Client: The target is a zinc finger CGNR domain-containing protein from Paenibacillaceae.

Target sequence: MDKSPSRNVLGGALWINLANTVRMREHRVTDMLEEPGYLDEWLHDNELHGLNNTAGAASAARRQDLLPELLRLRGVCRLVLEDLDHGGALSDEAFAAMEAEASRLDVALRAERDAQGLPHLITYGQTAVQGVLYPIVRSLFETLASVSSDRIRICEHDDCILHFVDTSKSGKRRWCSMDTCGNRHKAAEFYAKKKQRGH

Starting nanobody, numbered sequentially along the chain: QVQLVETGGGLVQPGGSLRLSCTASGFTGRFFLLTWYRQAPGKQRELVAVIVSSSGKTNYTDSVRGRFTISRDNTKNMVYLQMNSLKPEDTAVYYCNVDGTSSWGQGTQVTVSS

A model of the two together, with the target as the first chain:
Amino acid sequence: MDKSPSRNVLGGALWINLANTVRMREHRVTDMLEEPGYLDEWLHDNELHGLNNTAGAASAARRQDLLPELLRLRGVCRLVLEDLDHGGALSDEAFAAMEAEASRLDVALRAERDAQGLPHLITYGQTAVQGVLYPIVRSLFETLASVSSDRIRICEHDDCILHFVDTSKSGKRRWCSMDTCGNRHKAAEFYAKKKQRGH
Amino acid sequence: QVQLVETGGGLVQPGGSLRLSCTASGFTGRFFLLTWYRQAPGKQRELVAVIVSSSGKTNYTDSVRGRFTISRDNTKNMVYLQMNSLKPEDTAVYYCNVDGTSSWGQGTQVTVSS
């Protein structure tokens, strides 16, 4: 079993995972959502393919309807990240874009029983598309309400453009993943120091 | 639709310098990633430089590191590539790109000739 998390979930929040779908791959900037089969992989890794299990997984036709909505929402997520990276606070433009995304949601309430048979009132999307969008938009608002902006960061590795939420106790996380970018940086730093000492 | 216009290319001797510019228009938002690519005859388009708009973080392909500098002007939606110490192997059509989009400009030709 692979214990390292997928690159599709390194952001630590659904909205950041969506923003991270544009990334460095083999020395080029790649929009992963343009890659065949990637949308299904991303939905699976983010546990969105069965979020509204009573509605089932989206059909292929509904996935074609989903992609334009995800691209628009990704644009809002990246606008928010730019504001936080630049000034540490949301601009009026970013908040208006977030508000517009929230106003487009078509959600309803449903009673469900947990494993113990206890009733819970949940919110779900009225369509398969809305079932995917709602939890992403919710994560955006919840993260910004609960996490200091200085904990939402870009990976420090030169070849990486991923963002993440630093949930560590130290607050000093520098890389999207120690198993990849952290180890790459430490290896490069070792060889650079070795060259400086090699006289 | 984003429209990209590259300018600043030309013929230059080895060791010379050029500054490329890219103007982006026809959009209603901000760009996250600004890039320069190049394509030499008979070769695939390759990444040259990237700048993350928010942080100013940059990266370069190894063959241009230390010679080329990517920069941006957020107030004018422009991105630049300063190319110094040009070599014949830098000869290519140069393209800017935003956010990894499939939209491309016409490019600008850079020719480094001895």
């Amino acid at each position: 079993m692979d214990k390292s998390p997928s690159r599709n979930v390194l952001g630590g929040a659904l909205w950041i995972n969506l923003a991270n779908t544009v990334r460095m791959r083999e020395h080029r900037v790649t929009d992963m959502l343009e890659e065949p089969g990637y949308l299904d992989e991303w939905l699976h890794d983010n546990e969105l393919h069965g979020l509204n299990n009573t509605a089932g997984a989206a059909s292929a036709a509904r996935r074609q309807d989903l992609l334009p909505e995800l691209l628009r929402l990704r644009g809002v997520c990246r606008l928010v990240l730019e504001d936080l990276d630049h000034g540490g606070a949301l601009s009026d433009e970013a908040f208006a874009a977030m508000e517009a995304e929230a106003s487009r949601l078509d959600v309803a309430l449903r009673a469900e029983r947990d494993a113990q048979g206890l009733p819970h009132l949940i919110t779900y999307g009225q369509t398969a598309v809305q079932g995917v969008l709602y939890p992403i938009v919710r994560s955006l608002f919840e993260t910004l309400a609960s996490v200091s902006s200085d904990r939402i960061r870009i990976c420090e590795h030169d070849d990486c453009i991923l963002h993440f939420v630093d949930t560590s106790k130290s607050g000093k996380r520098r890389w999207c993943s120690m198993d990849t970018c952290g180890n790459r940086h430490k290896a490069a730093e070792f060889y650079a120091k070795k060259k400086q000492r090699g006289h | 639709q984003v429209q990209l216009v590259e300018t600043g290319g030309g013929l230059v001797q080895p060791g010379g310098s050029l500054r490329l510019s890219c103007t982006a228009s026809g959009f209603t938002g901000r760009f996250f990633l600004l890039t320069w690519y190049r394509q030499a005859p008979g070769k695939q388009r390759e990444l040259v430089a990237v700048i993350v708009s928010s942080s100013g973080k940059t990266n370069y392909t190894d063959s241009v590191r230390g010679r080329f500098t990517i920069s941006r002007d957020n107030t004018k939606n422009m991105v630049y590539l300063q190319m110094n110490s040009l070599k014949p192997e830098d000869t290519a059509v140069y393209y800017c790109n935003v956010d990894g989009t499939s939209s491309w400009g016409q490019g600008t030709q850079v020719t480094v000739s001895s």

Consultant: The structures and binding effects, however plausible, are computed predictions rather than measurements.

Client: How does the G100E variant compare with the starting design in affinity?

Consultant: It is predicted to fall short. Glutamate adds bulk and charge to the binder's CDR3, but neither version has a reliable pose, so contacts cannot explain why. Gly100 stays.

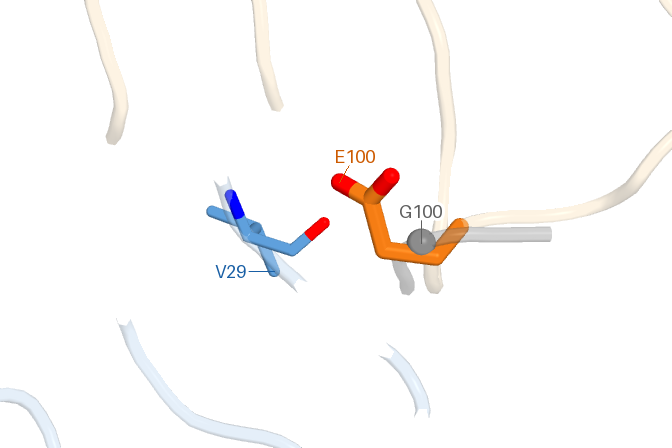
G100E beside target Val29, with the old side chain gray, the new one orange and target residues blue. Throughout, dashed lines are the polar contacts of just the one model drawn; the text counts only contacts that most of the models share.

Client: Is complex formation favoured or disfavoured by N59D?

Consultant: Disfavoured, in the prediction. This CDR2 substitution adds a negative charge with little change in shape. The pose remains uncertain, leaving the cause open, and Asn59 stays.

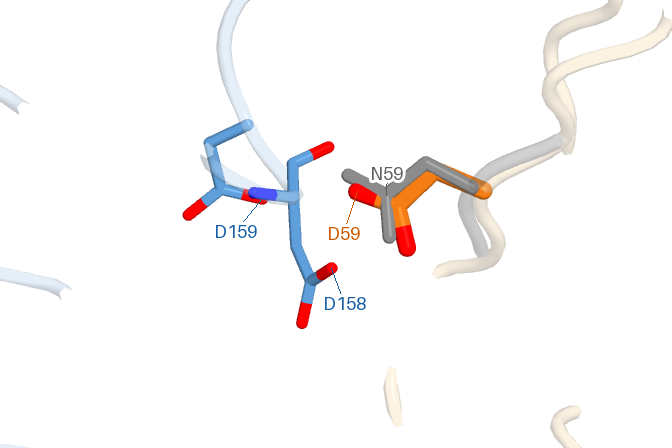
N59D with target Asp158 and Asp159.

Client: What does R30H do to affinity?

Consultant: Nothing meaningful is predicted. A long, positive CDR1 side chain becomes a shorter, mostly neutral ring, with no dependable placement for either. Arg30 stays.

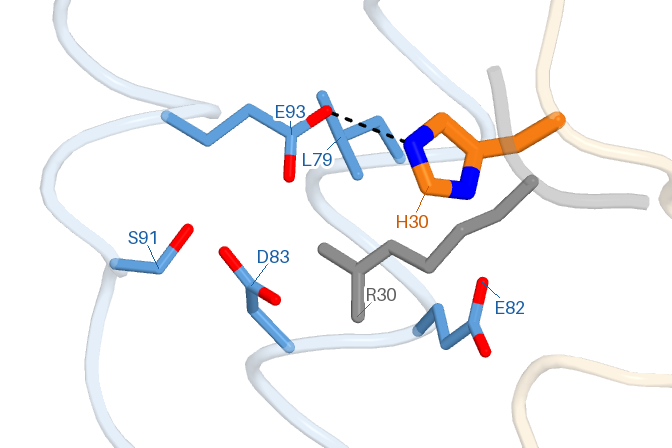
R30H with target Leu79, Glu82, Asp83 and Glu93.

Client: Report the expected binding outcome of S102A.

Consultant: Likely comparable to the starting design. Removing this CDR3 hydroxyl leaves the pose unresolved, so it reveals little about the serine's role. Ser102 stays.

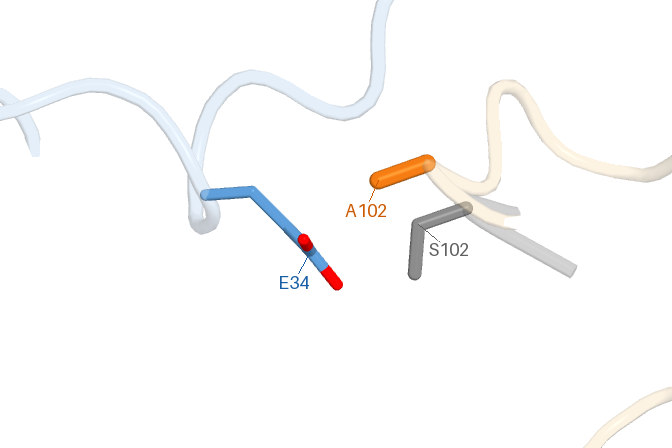
S102A with target Glu34.

Client: Does F31P make the association less stable?

Consultant: No, the modelled association becomes more stable. The binder now takes a defined pose, although Pro31 makes no consistent contact with the target. Proline restricts the backbone and may hold CDR1 in a useful shape. This variant becomes the working design.

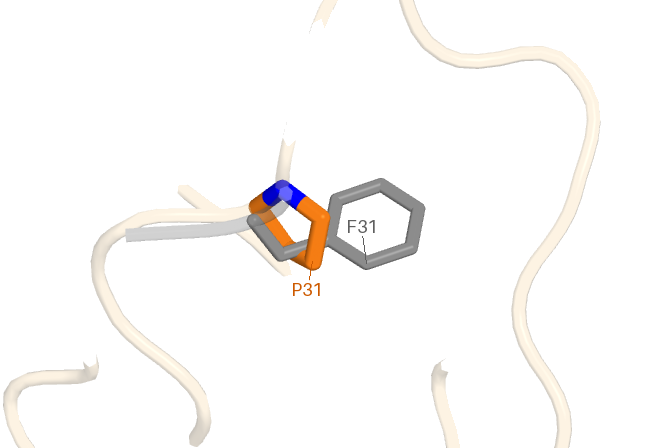
F31P, with no target residue near enough to be drawn.

Client: Where does G29Y stand relative to the working design?

Consultant: Ahead of it in predicted binding. In CDR1, Gly29 has no lasting contact, whereas tyrosine lies against target Gly75, Val76, Leu79 and Ala97. A broad ring plausibly suits this nonpolar helical surface. Binder Asn74 also gains a hydrogen bond to target Glu82, while binder Arg30 leaves target Leu79. G29Y is carried forward.

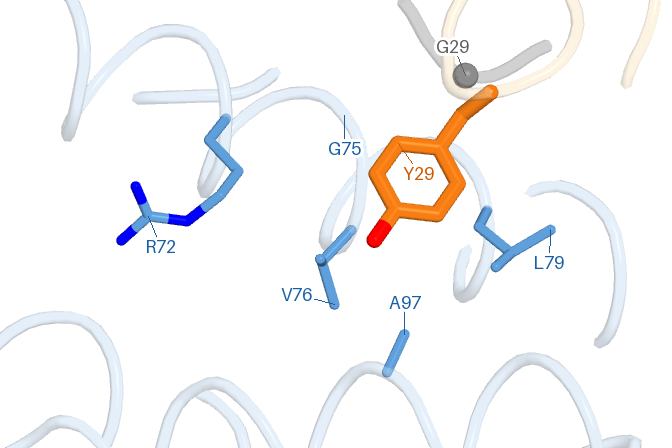
G29Y with target Gly75, Val76, Leu79 and Ala97.

Client: How does S54H compare in affinity?

Consultant: It is predicted to fall short. In CDR2, Ser54 rests against target Glu82 and Asp85; histidine touches and hydrogen-bonds to Glu82 and His86. Binder Phe32 also reaches Glu82, but binder Asn74 loses its bond there. The larger ring may disturb its neighbours more than its new bonds repay. Ser54 stays.

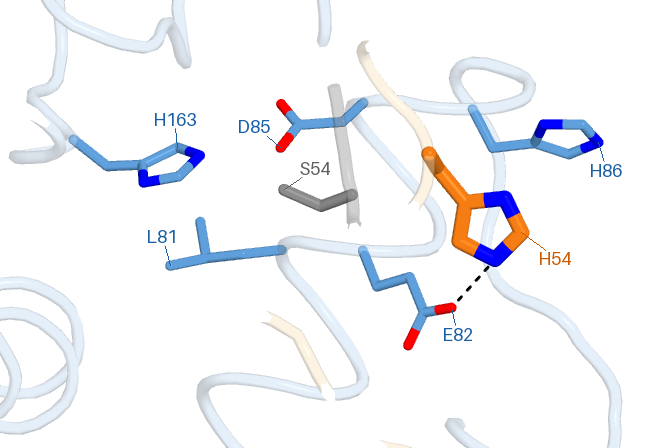
S54H with target Glu82, Asp85 and His86.

Client: Is complex formation favoured or disfavoured by D99W?

Consultant: Strongly disfavoured, the prediction says. Asp99 in CDR3 sits against target Arg78 and forms a salt bridge with it. With tryptophan, the binder has no reliable pose. Lost charge pairing, added bulk or both could be responsible. Asp99 stays.

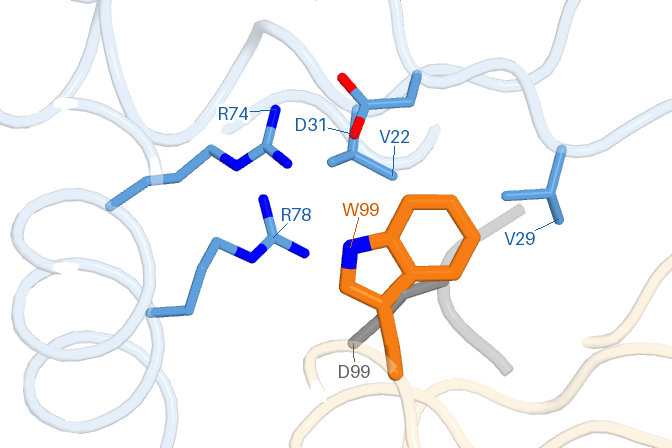
D99W with target Val22, Val29, Asp31 and Arg78.

Client: What does L33I do to affinity?

Consultant: It raises predicted affinity greatly. Both CDR1 side chains contact target Val22, Val29 and Ile161, so the visible changes lie elsewhere. Binder Ser54 gains contact with target Leu81 and a backbone hydrogen bond to His86. Binder Arg72 forms a salt bridge with target Glu82 as binder Asn74 lets go of it. Isoleucine may seat the binder differently on the same hydrophobic patch. L33I joins the working design.

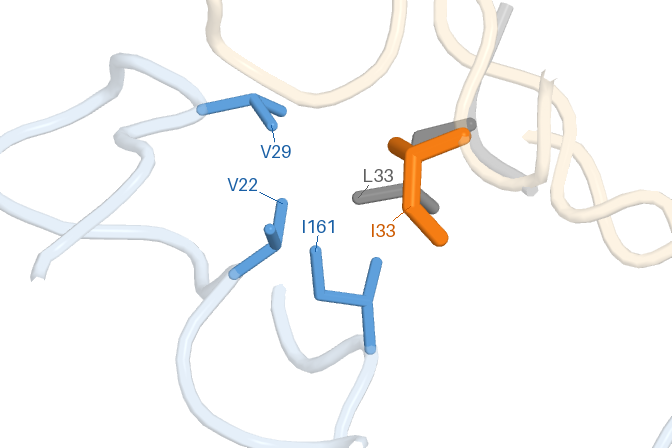
L33I with target Val22, Val29 and Ile161.

Client: Report the expected binding outcome of F32L.

Consultant: Likely comparable to the working design. Phe32 in CDR1 touches target Arg78, Leu81 and His163, while leucine reaches only Arg78. Binder Ile33 loses target Val22, and binder Ser54 loses Leu81 and its bond to His86. A new salt bridge from binder Arg30 to target Asp83 may compensate. Phe32 stays.

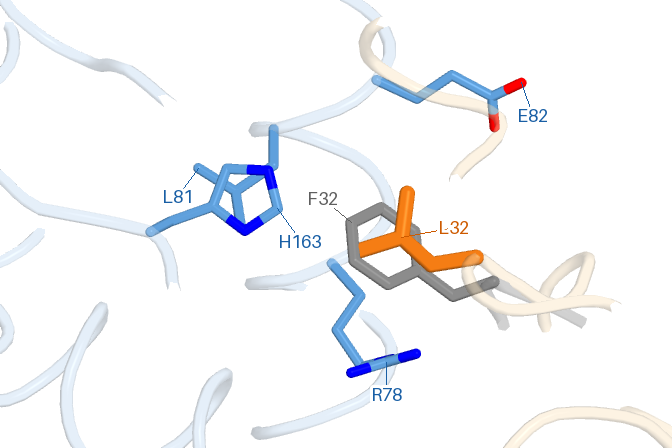
F32L with target Arg78, Leu81 and His163.

Client: Does D99S make the association less stable?

Consultant: Yes, much less stable in the model. Serine hydrogen-bonds to target Arg78 in place of the salt bridge. Binder Ser54 also loses target Leu81 and His163, and binder Arg72 loses its bridge to target Glu82. Since a small residue fails too, charge seems to matter beyond size. Asp99 stays.

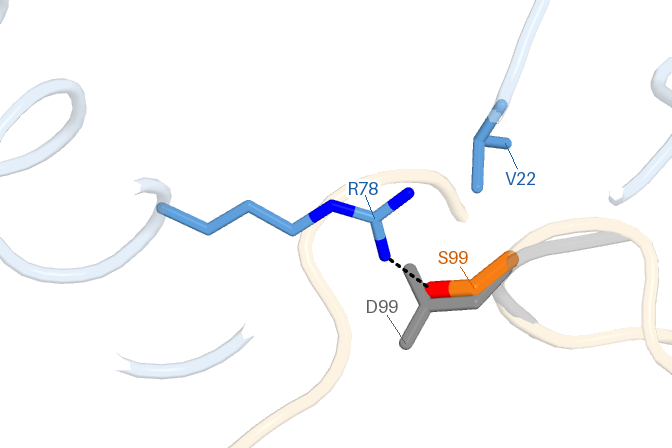
D99S with target Val22 and Arg78.

Client: Where does S55L stand?

Consultant: Level with the working design in predicted binding. Ser55 in CDR2 only grazes target Asp85, His86 and Ile154. Leucine settles against Asp85 and Ile154, and its backbone hydrogen-bonds to Asp85. Binder Ser54 loses target Leu81, perhaps cancelling the gain. Ser55 stays.

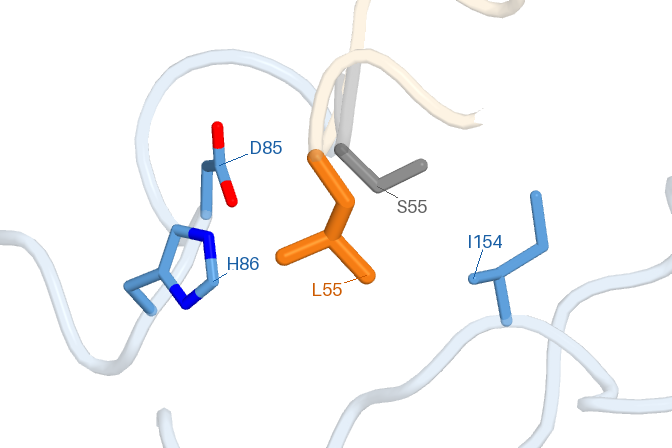
S55L with target Asp85, His86 and Ile154.

Client: How does Y29I compare in affinity?

Consultant: It is predicted to fall short. Isoleucine holds none of tyrosine's contacts on the target helices. Binder Arg30 gains target Leu79 and Asp83, and the binder's Pro31 backbone bonds to target Arg78, but binder Phe32 loses Arg78, Leu81 and His163. CDR1 appears to shift, suggesting that hydrophobicity alone is not enough here. Tyr29 stays.

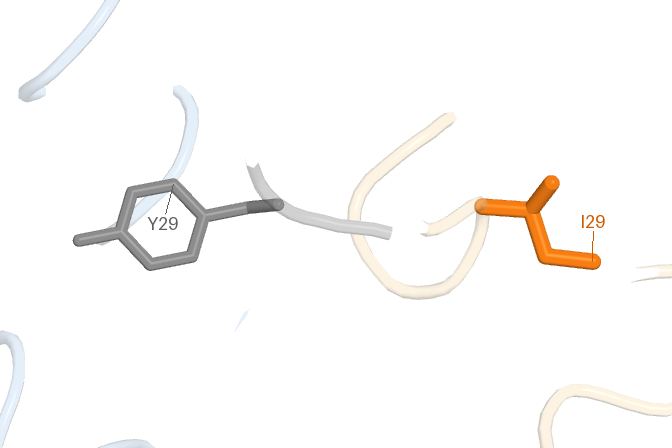
Y29I, with the old binder laid onto the new pose and no target residue near enough to be drawn.

Client: Is complex formation favoured or disfavoured by Y29H?

Consultant: Neither; it is predicted to be about the same. Histidine keeps target Gly75 and gives up Val76, Leu79 and Ala97, but hydrogen-bonds to the backbone of target Arg72. Taken with glycine and isoleucine, this suggests that a flat ring suits the site. Tyr29 stays.

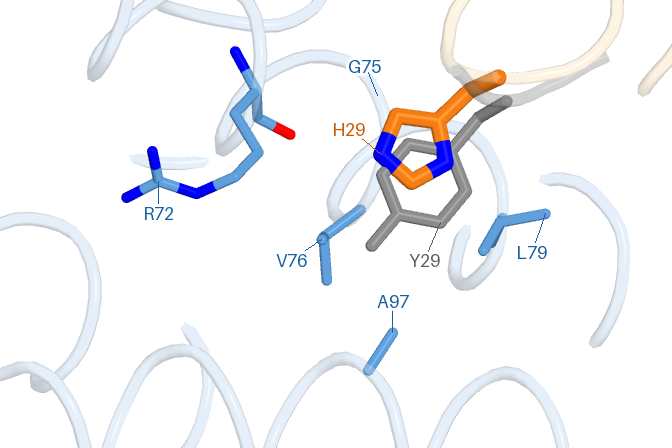
Y29H with target Arg72, Gly75, Val76, Leu79 and Ala97.

Client: What does D99L do to affinity?

Consultant: It lowers predicted affinity sharply. Leucine is near aspartate in size but cannot form the salt bridge to target Arg78, and the pose becomes uncertain. This again points to a preference for negative charge. Asp99 stays.

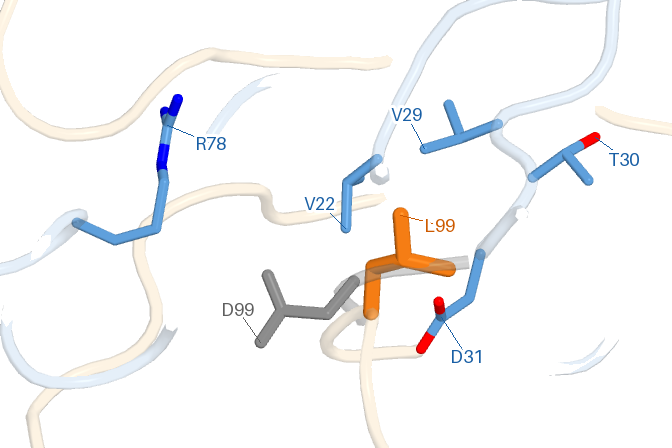
D99L with target Val22, Val29, Asp31 and Arg78.

Client: Report the expected binding outcome of G100T.

Consultant: Likely much impaired. Gly100 makes a backbone-to-backbone hydrogen bond with target Asp31; threonine instead leans on target Val29 and Thr30. Binder Ser102 loses its bonds to target Glu34, and binder Ser54 its bond to His86, although binder Arg30 gains a bridge to target Asp83. As glutamate also fares worse, a side chain here may obstruct the backbone's close approach. Gly100 stays.

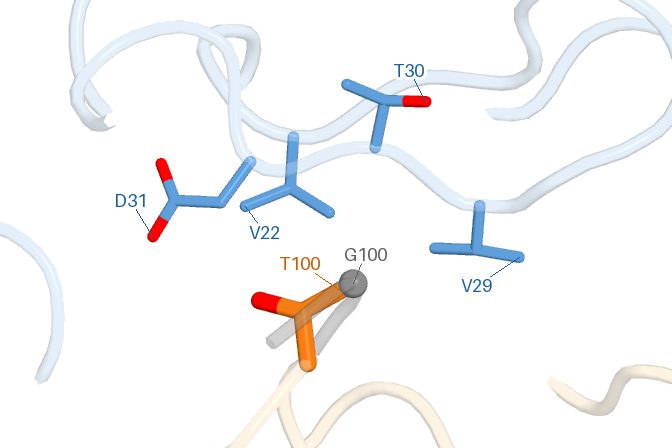
G100T with target Val29, Thr30 and Asp31.

Client: Does V52M make the association less stable?

Consultant: No, predicted stability is about the same. Both CDR2 side chains lie against target Ile154 and Ile161. Binder Ile33 loses target Val22, and binder Ser54 loses Leu81 and His163, at no clear cost. Flexible methionine presumably covers the hydrophobic pair well enough. Val52 stays.

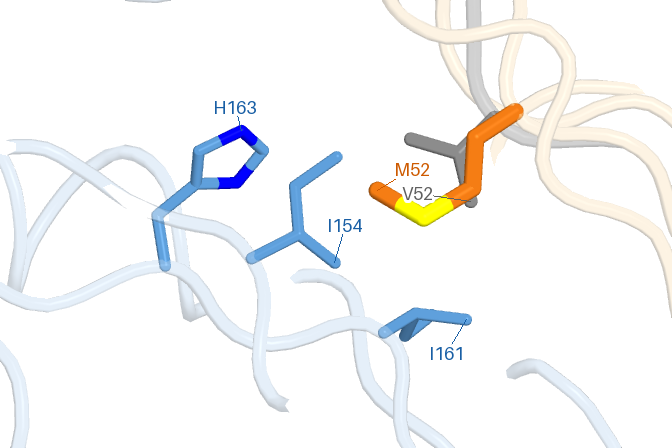
V52M with target Ile154, Ile161 and His163.

Client: Where does I33H stand?

Consultant: Level with the working design in predicted binding. Histidine keeps target Val22 and Ile161 but loses Val29. Binder Ser54 loses its bond to target His86, and binder Asp99 its bridge to target Arg78. The contacts do not explain this tolerance, and it cautions against crediting that bridge alone for aspartate's value. Ile33 stays.

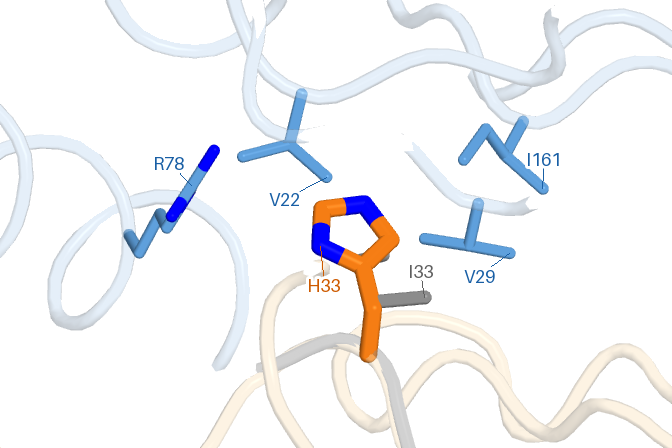
I33H with target Val22, Val29, Arg78 and Ile161.

Client: Which design is best overall?

Consultant: The one carrying F31P, G29Y and L33I. It is predicted to bind far better than the starting design, with a well-defined interface.

Its sequence is: QVQLVETGGGLVQPGGSLRLSCTASGFTYRPFILTWYRQAPGKQRELVAVIVSSSGKTNYTDSVRGRFTISRDNTKNMVYLQMNSLKPEDTAVYYCNVDGTSSWGQGTQVTVSS

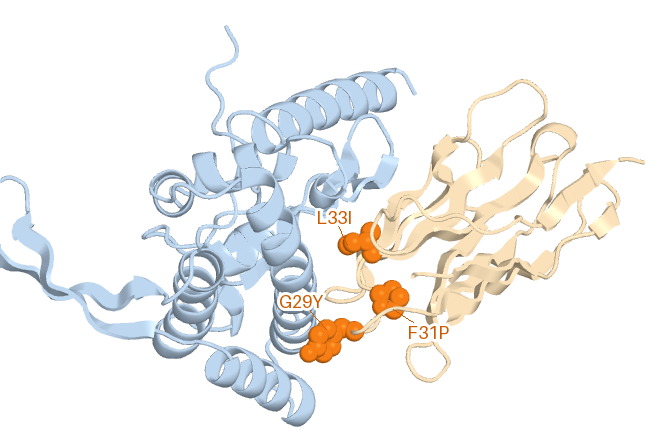
The whole final complex, with the target pale blue, the binder pale orange and the side chains that differ from the start as orange spheres.

Client: What does this target want from a binder?

Consultant: In CDR1, the predictions favour a flat ring, tyrosine or histidine, at position 29 against the helix bearing target Gly75. They also favour proline at 31, probably for loop shape, and isoleucine at 33 over target Val22, Val29 and Ile161. Histidine does about as well at 33, so branching alone cannot explain the advantage over leucine.

In CDR3, they favour negatively charged Asp99 facing target Arg78, and Gly100 with its backbone against target Asp31. In CDR2, they favour small, polar Ser54 near target His86 and His163, and accept either valine or methionine at 52 against target Ile154 and Ile161. Positions 32 and 55 tolerate leucine without gain.

The modelled interface also pairs binder Arg30 and Arg72 with target Glu82, and binder Ser102 with target Glu34. Binder Lys57 and Asn59 hydrogen-bond to the target loop around Asp158 and Asp159, whose acidity may explain the poorer result with aspartate at 59.

The predictions argue most strongly against uncharged replacements at 99 and a side chain at 100. They also disfavour histidine at 54, aspartate at 59, and glycine or isoleucine at 29. New contacts at one position do not reliably help, since neighbouring residues often lose theirs.